Designing a minibinder against a Bacillaceae acetyltransferase

A phenylalanine on a helix gave this site on a Bacillaceae acetyltransferase its hydrophobic center. Beside it lay a strand open to backbone pairing, an acidic stretch and the target's amino terminus. All structures and binding effects described here were computed, and none has been tested by experiment.

The target sequence was: MTKVIATDILSWKYDPPYDLYNNDFTDGAISELMNEGYIAVEDESGALIGFYCSGHSAQVPAGRGAGAYTEPAIDVGVGMHPELTGKGNGSLFLSFVLNELKTLSSDSIFRLTVAKFNKRAMKLYENLGFKKTYEFKSDTNEFIIMLKW

The 68-residue starting binder was: DYALRIYDLSGRLLREHEVPRRYESGYVRLFPVSADVLVSVRFDGDEATVSVYGENVTVPAELEELPN

Predicted starting complex, target first:
Amino acid sequence: MTKVIATDILSWKYDPPYDLYNNDFTDGAISELMNEGYIAVEDESGALIGFYCSGHSAQVPAGRGAGAYTEPAIDVGVGMHPELTGKGNGSLFLSFVLNELKTLSSDSIFRLTVAKFNKRAMKLYENLGFKKTYEFKSDTNEFIIMLKW
Amino acid sequence: DYALRIYDLSGRLLREHEVPRRYESGYVRLFPVSADVLVSVRFDGDEATVSVYGENVTVPAELEELPN
């Protein structure tokens, strides 16, 4: 992950209601993408299509205080380019990410944290075998933990 | 640069891509072969690794480093 790619990801704009995922440009956000285990994913032409991360960087801080992450699992974070979302691309992308993470770790439980309003993502995750297990709140949002064995 | 070669079940070459070398870590390039088969090239410093994902019996893939 380079600064150029991190800057590009942070410039992404999502259509409502998903514009809640739009990023603020900060040195902290750039540093996180560059230094916290984020992987850039490109199509065959070299165009940026998404990114993923795992572990601590994939957790929501409010969930740590709520006990959401106490069980052993691989926490997964994913993001797709806004122009690719809502068009059926998510299943192939997430399946690729999970397979990549399996090659880095022994057979493990995968864990996703998803905002409760994001029904599209939850449906996608359910279709891939994730199940809702736990809910927690932050000051601004409600989140659901989903697990796949 | 690398040459990525992807073969069918009979061992015939299906696709060949010239893949630009990357020296940075934290990059993956995806090559969809079919609805069920995906090939990835992962860059990690001066090394590149090819992986094949899918339920097909064989879609072998090779990565060859090309001369300058």

The binder's third strand paired with the target's backbone at A40, E42 and E44. Binder residues V28, L30, L38 and Y53 surrounded the phenylalanine, target F96, while the preceding loop lay against target M1 and T2. Every change below was made in the binder, and each mutant was compared with the parent sequence, the best design up to that point.

Y27S/R29K was predicted to diminish binding. In the third strand, binder Y27 had covered target M1, T2, I5 and A40, and binder R29 had formed a salt bridge with target E42. Serine offers less surface and lysine fewer hydrogen-bond donors, but the mutant could not be placed reliably, leaving the cause open.

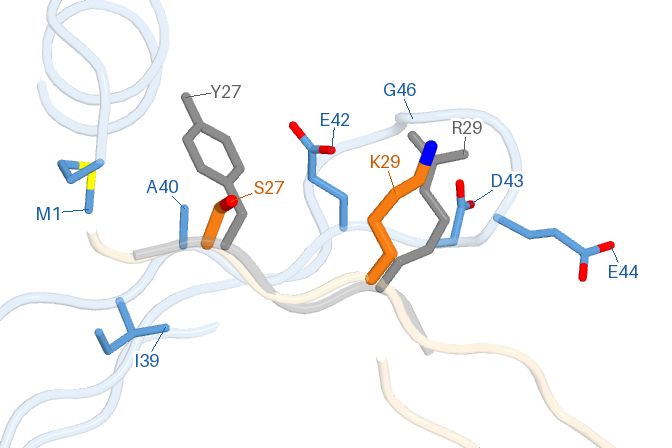
Y27S/R29K near target M1, A40, E42 and E44, with old side chains gray, new ones orange and target residues blue. Here and below, any dashes link polar atoms that lie close in one sampled model; only those that persist from model to model count as bonds in the text.

F31L/L38F also diminished predicted binding. Binder F31 had rested on target E44, and binder L38, in the fourth strand, on target F96. A ring at 38 might have crowded F96, although the model gave no dependable arrangement to check.

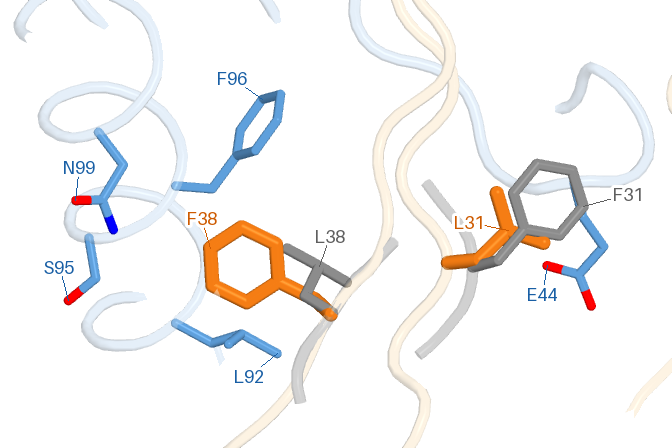
L38F/F31L beside target E44, L92 and F96.

E24D/Y27S was predicted to boost binding greatly and became the parent sequence. In the binder's loop, E24 had only leaned on target T2, whereas the shorter D24 also touched target M1 and hydrogen-bonded to its backbone. Binder S27 gave up much of the tyrosine's packing but bonded to that backbone too. Binder S25 gained bonds to the backbones of target M1 and M34, and binder G26 to M1. Small polar residues apparently let the loop close around the terminus. Since Y27S had fared differently alongside R29K, its value seemed to depend on its partner.

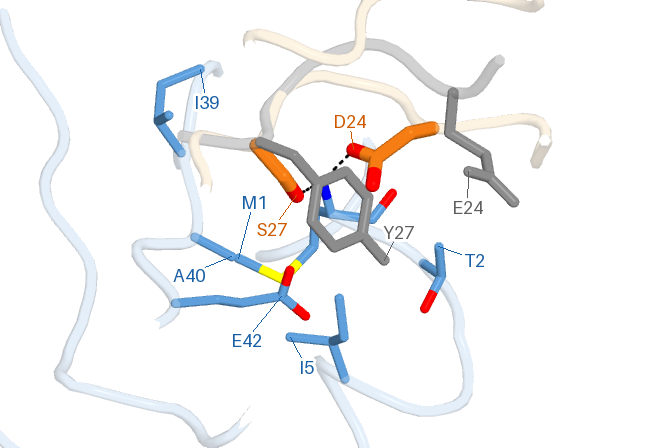
Y27S/E24D with target M1, T2, I5 and A40.

With D24M/G26A, predicted binding diminished sharply. Methionine at binder position 24 kept contact with target T2 but lost M1. At the start of the third strand, binder A26 lacked glycine's backbone bond to target A40, and binder S25 and S27 lost bonds as well. The network plausibly needed a polar acceptor, glycine's compactness, or both.

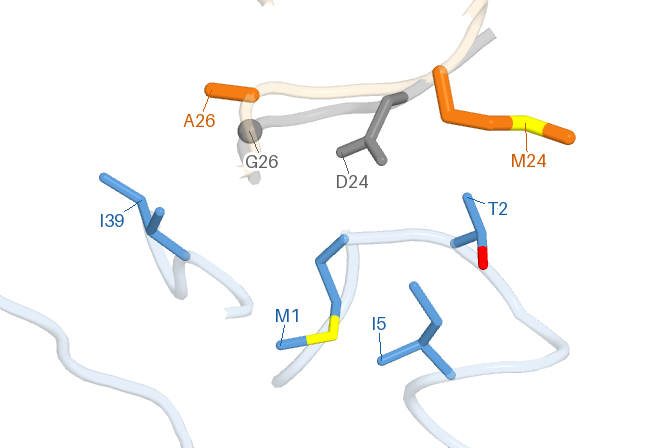
D24M/G26A next to target M1, T2 and I39.

S25Y/F31S was predicted to diminish binding substantially. Binder Y25 kept its main-chain bond to target M1 but lost serine's additional bonds to M1 and M34, probably because its hydroxyl sat too far out. Binder S31 gained a hydrogen bond to target E44, which evidently did not compensate.

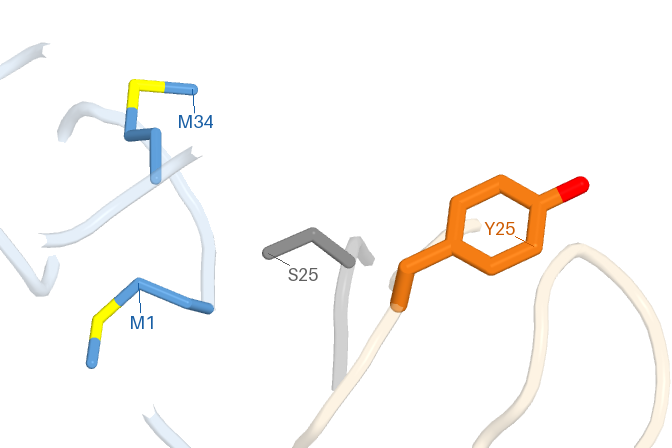
S25Y near target M1 and M34.

For D24I/L30F, the prediction was greatly diminished binding, with no trustworthy placement. Isoleucine could not supply the side-chain hydrogen bonding of binder D24 at target M1. Phenylalanine added bulk where binder L30 had fitted against target V41 and F96. Either could have been responsible.

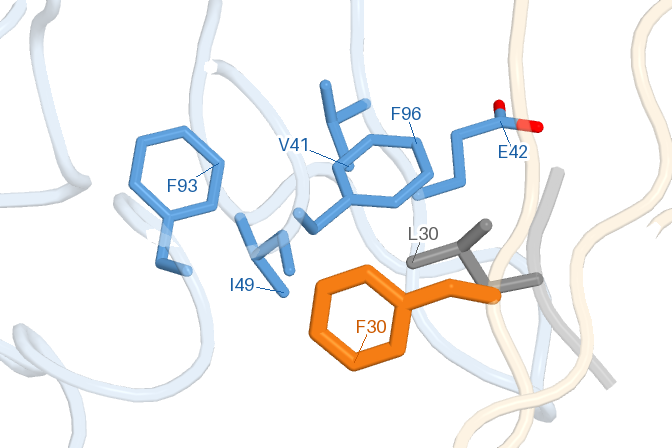
L30F among target V41, I49 and F96.

S27Y/L30I markedly diminished predicted binding. The restored binder tyrosine again covered target M1, T2 and I5, but binder D24 and S25 lost hydrogen bonds to M1. Binder I30 kept the strand pairing and F96 contact while trading target V41 for I49. The ring may have won its packing at the loop's expense.

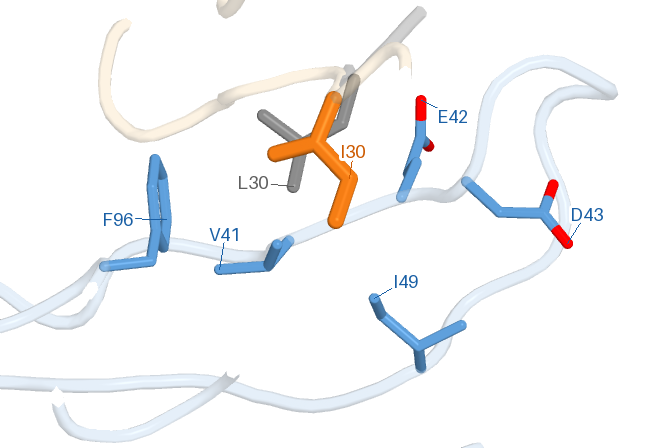
L30I with target V41, I49 and F96.

R29Y/L38H was predicted to diminish binding heavily, and its position on the target was uncertain. Tyrosine removed the charge that binder R29 had presented to target E42. Histidine put a polar ring where binder L38 had met target F96. Both seemed poor chemical matches.

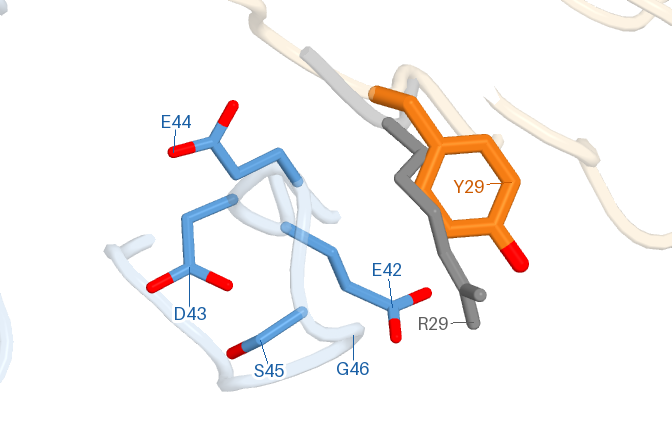
R29Y beside target E42, D43 and E44.

Under F31M/R42E, modeled binding diminished steeply, and no reliable complex emerged. Binder R42, in the fourth strand, had formed a salt bridge with target E100, so glutamate there would be expected to repel it. The loss of binder F31's ring against target E44 may also have mattered.

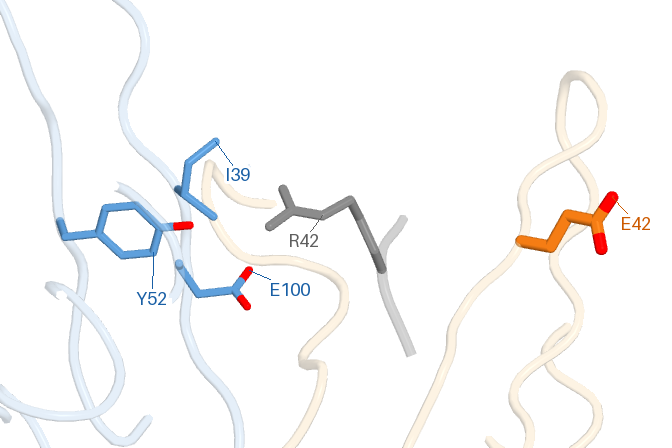
R42E, laid onto the parent's pose, near target I39, Y52 and E100.

S27L/L30F was predicted to diminish binding considerably. Binder L27 touched target A40 and E42 but had no hydroxyl for the M1 backbone, and binder S25 lost bonds to target M1 and M34. Binder F30 kept target F96 and exchanged V41 for I49. Extra hydrophobic contact again appeared a poor substitute for the loop's hydrogen bonds.

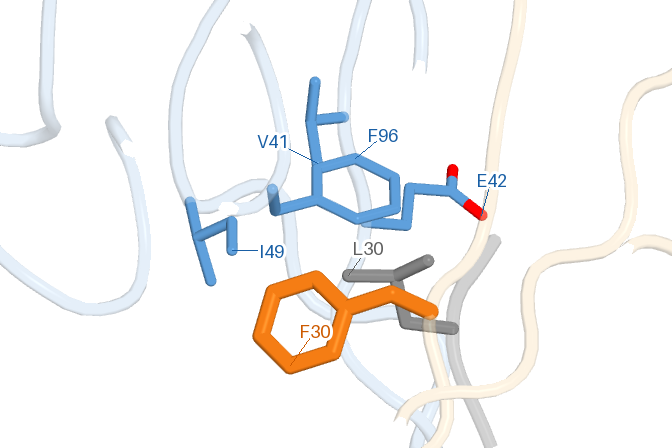
L30F against target V41, I49 and F96.

E18R/S40I boosted predicted binding and was carried forward as the parent sequence. Binder position 18, in the second strand, made no lasting contact before or after. In the fourth strand, binder I40 grazed target F96 and E100, which serine had not steadily reached, and binder V28 gained packing on target V41. A fuller hydrophobic patch, or less negative charge near an acidic target, might explain the gain, but the changes were not separated.

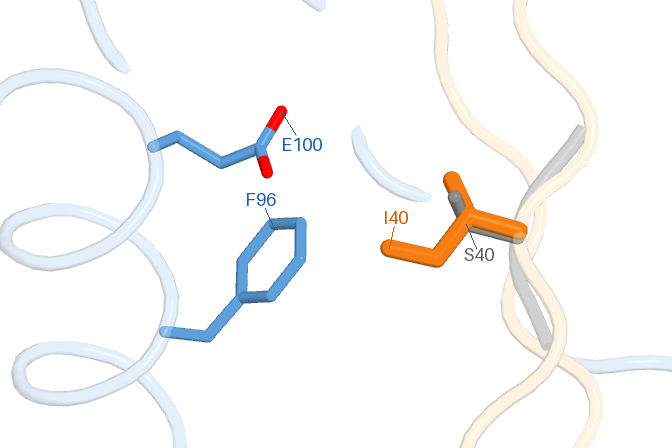
S40I near target F96 and E100.

S10D/H17N was predicted to diminish binding severely and left the docking unresolved. Binder S10 sat in a loop without steady target contact, and binder H17, in the second strand, only brushed target E44. These contacts did not explain the result.

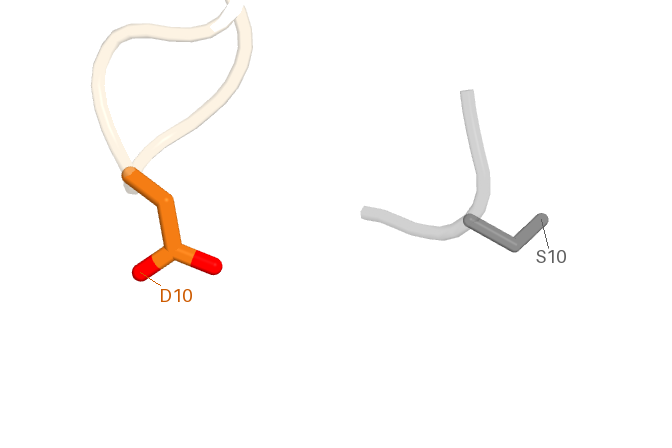
S10D laid onto the parent's pose, with no target residue close enough to draw.

Y53Q/L66E left predicted binding essentially unchanged, so the parent sequence stayed. In the fifth strand, binder Y53 had by now only a faint contact with target N99, and glutamine made an equally faint one with target E100. Binder loop position 66 remained off the interface. Both positions seemed peripheral.

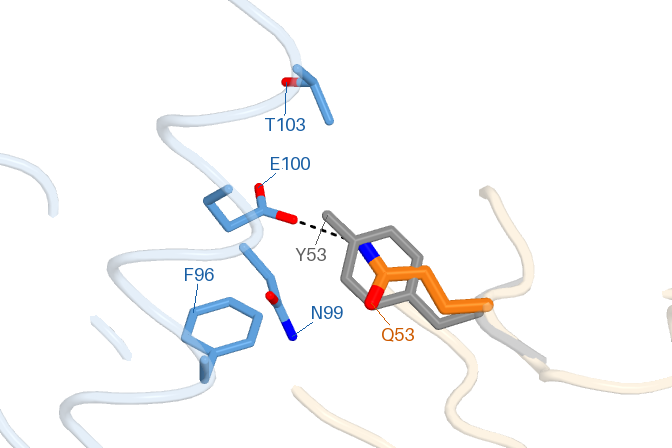
Y53Q beside target F96, N99 and E100.

With S10D/T58D, binding was predicted to diminish greatly, and the binder could not be positioned with confidence. Neither binder loop residue had held a target contact. Added negative charge or a disturbed fold was a possible cause, but S10D was never tried alone.

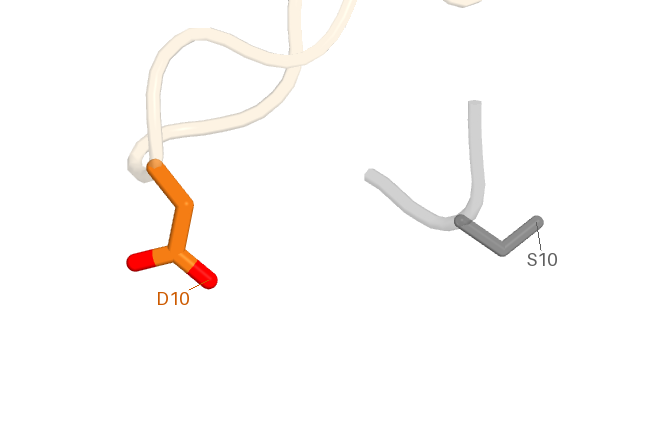
S10D superposed on the parent's pose, with no target residue within drawing range.

R22K/V28L diminished predicted binding. Binder K22 preserved the loop's salt bridge to target E42. Binder L28 kept the strand pairing and F96 contact, but left target V41 for Y52 and E100. Valine's shorter, branched side chain may have fitted better, although the lysine could have contributed.

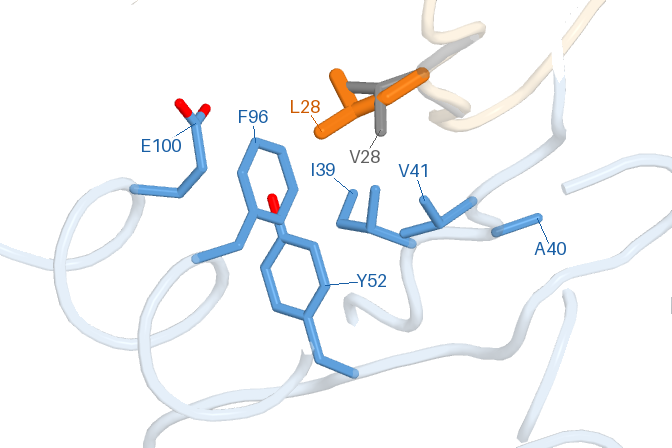
V28L among target V41, Y52, F96 and E100.

G26Y/R29T was predicted to diminish binding drastically, without a credible bound arrangement. Binder G26 had bonded to the backbones of target M1 and A40, where a large ring was probably hard to accommodate. Threonine also removed binder R29's charge opposite target E42.

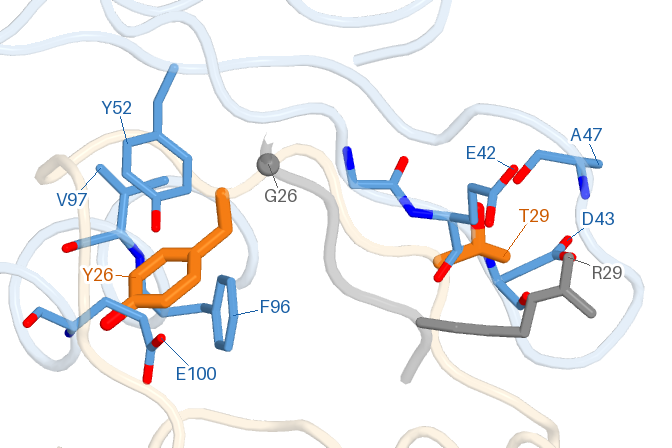
R29T/G26Y, laid onto the parent's pose, with target V41, E42, Y52 and F96.

For R22Q/V28P, modeled binding was much diminished and the placement doubtful. Glutamine could not keep binder R22's salt bridge to target E42. Proline has no backbone amide hydrogen, so it likely interrupted the pairing of binder V28 with target A40 and E42.

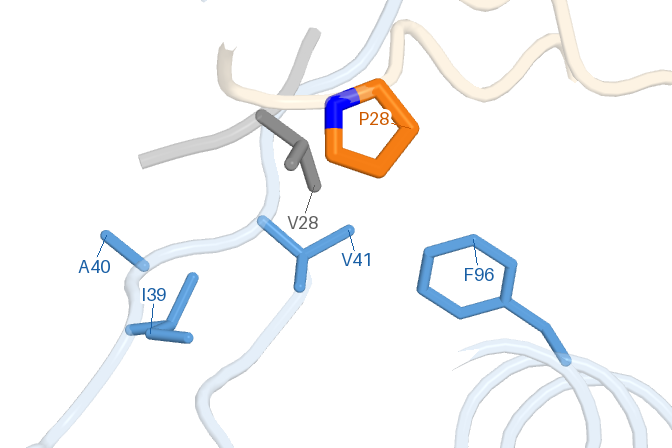
V28P next to target A40, V41 and F96.

R29D/L30V was predicted to diminish binding strongly, and no convincing complex formed in the model. Aspartate at binder position 29 would have confronted target E42 and E44 with like charge. Valine may have been too short to reach target V41 and F96 as binder L30 had.

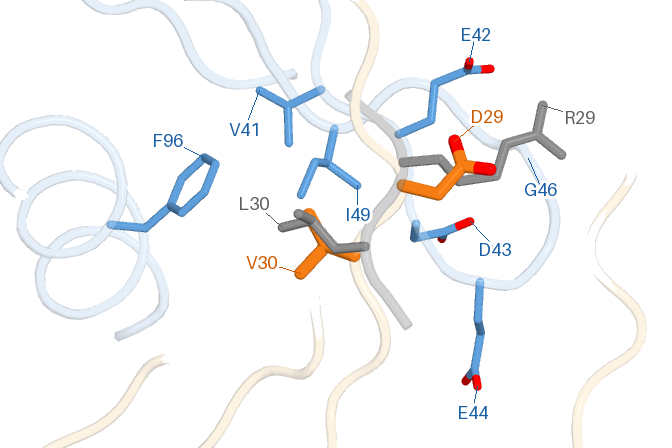
L30V/R29D with target V41, E42, E44 and F96.

S27Y/Y53F diminished predicted binding by a wide margin. Binder F53 packed on target S95, F96 and N99, more than tyrosine had managed, and binder Y27 regained its broad contact with the terminus. Yet binder D24 and S25 lost bonds to target M1, just as with S27Y/L30I. That repetition suggested the ring at 27 interfered with the loop.

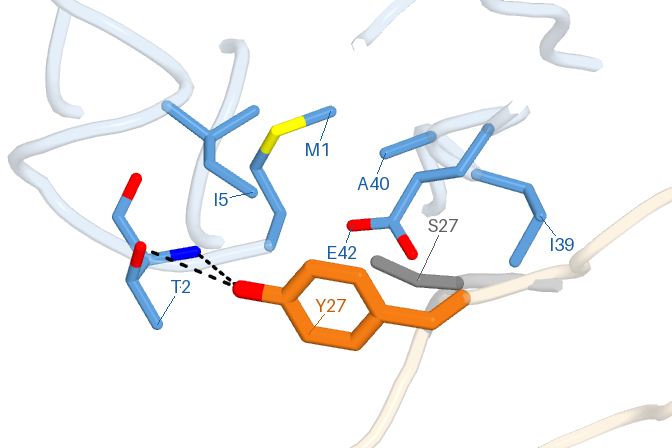
S27Y near target M1, T2, I5 and A40.

The best design overall was E18R/E24D/Y27S/S40I, which had a confidently modeled interface and was predicted to bind far better than the start. Its sequence was: DYALRIYDLSGRLLREHRVPRRYDSGSVRLFPVSADVLVIVRFDGDEATVSVYGENVTVPAELEELPN

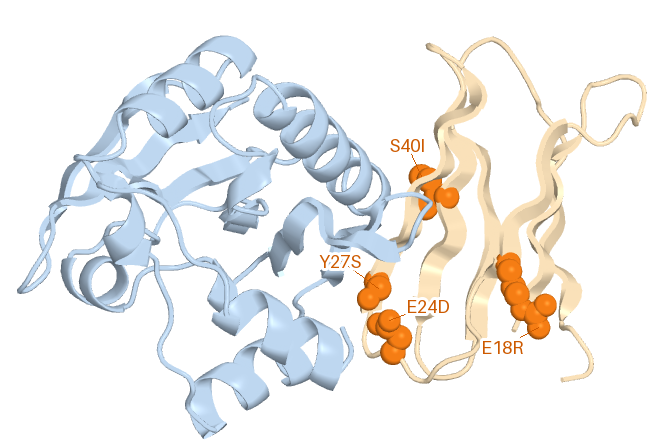
The final complex, with the target pale blue, the binder pale orange and side chains differing from the start as orange spheres.

The predictions favored a binder whose third strand paired with target A40, E42 and E44, preceded by a compact loop gripping the backbone of target M1. That grip used small residues, binder D24, S25, G26 and S27. Around target V41 and F96, the preference was for medium aliphatic side chains, binder V28, L30 and L38, possibly helped by I40. The acidic rim was met by arginines: binder R22 and R29 at target E42, R15 at target E44, and R42 at target E100. Binder F31 added packing on target E44.

The predictions argued against bulky residues at binder positions 24 to 27, proline in the pairing strand, reshaping positions 28, 30 and 38, and removing or reversing the positive charges. Mutants with aspartate at binder position 10 also fared poorly, whereas the changes to Q53 and E66 were tolerated. Because changes came in pairs, these preferences remained inferences, but added packing repeatedly failed to make up for lost hydrogen bonds at the target's amino terminus.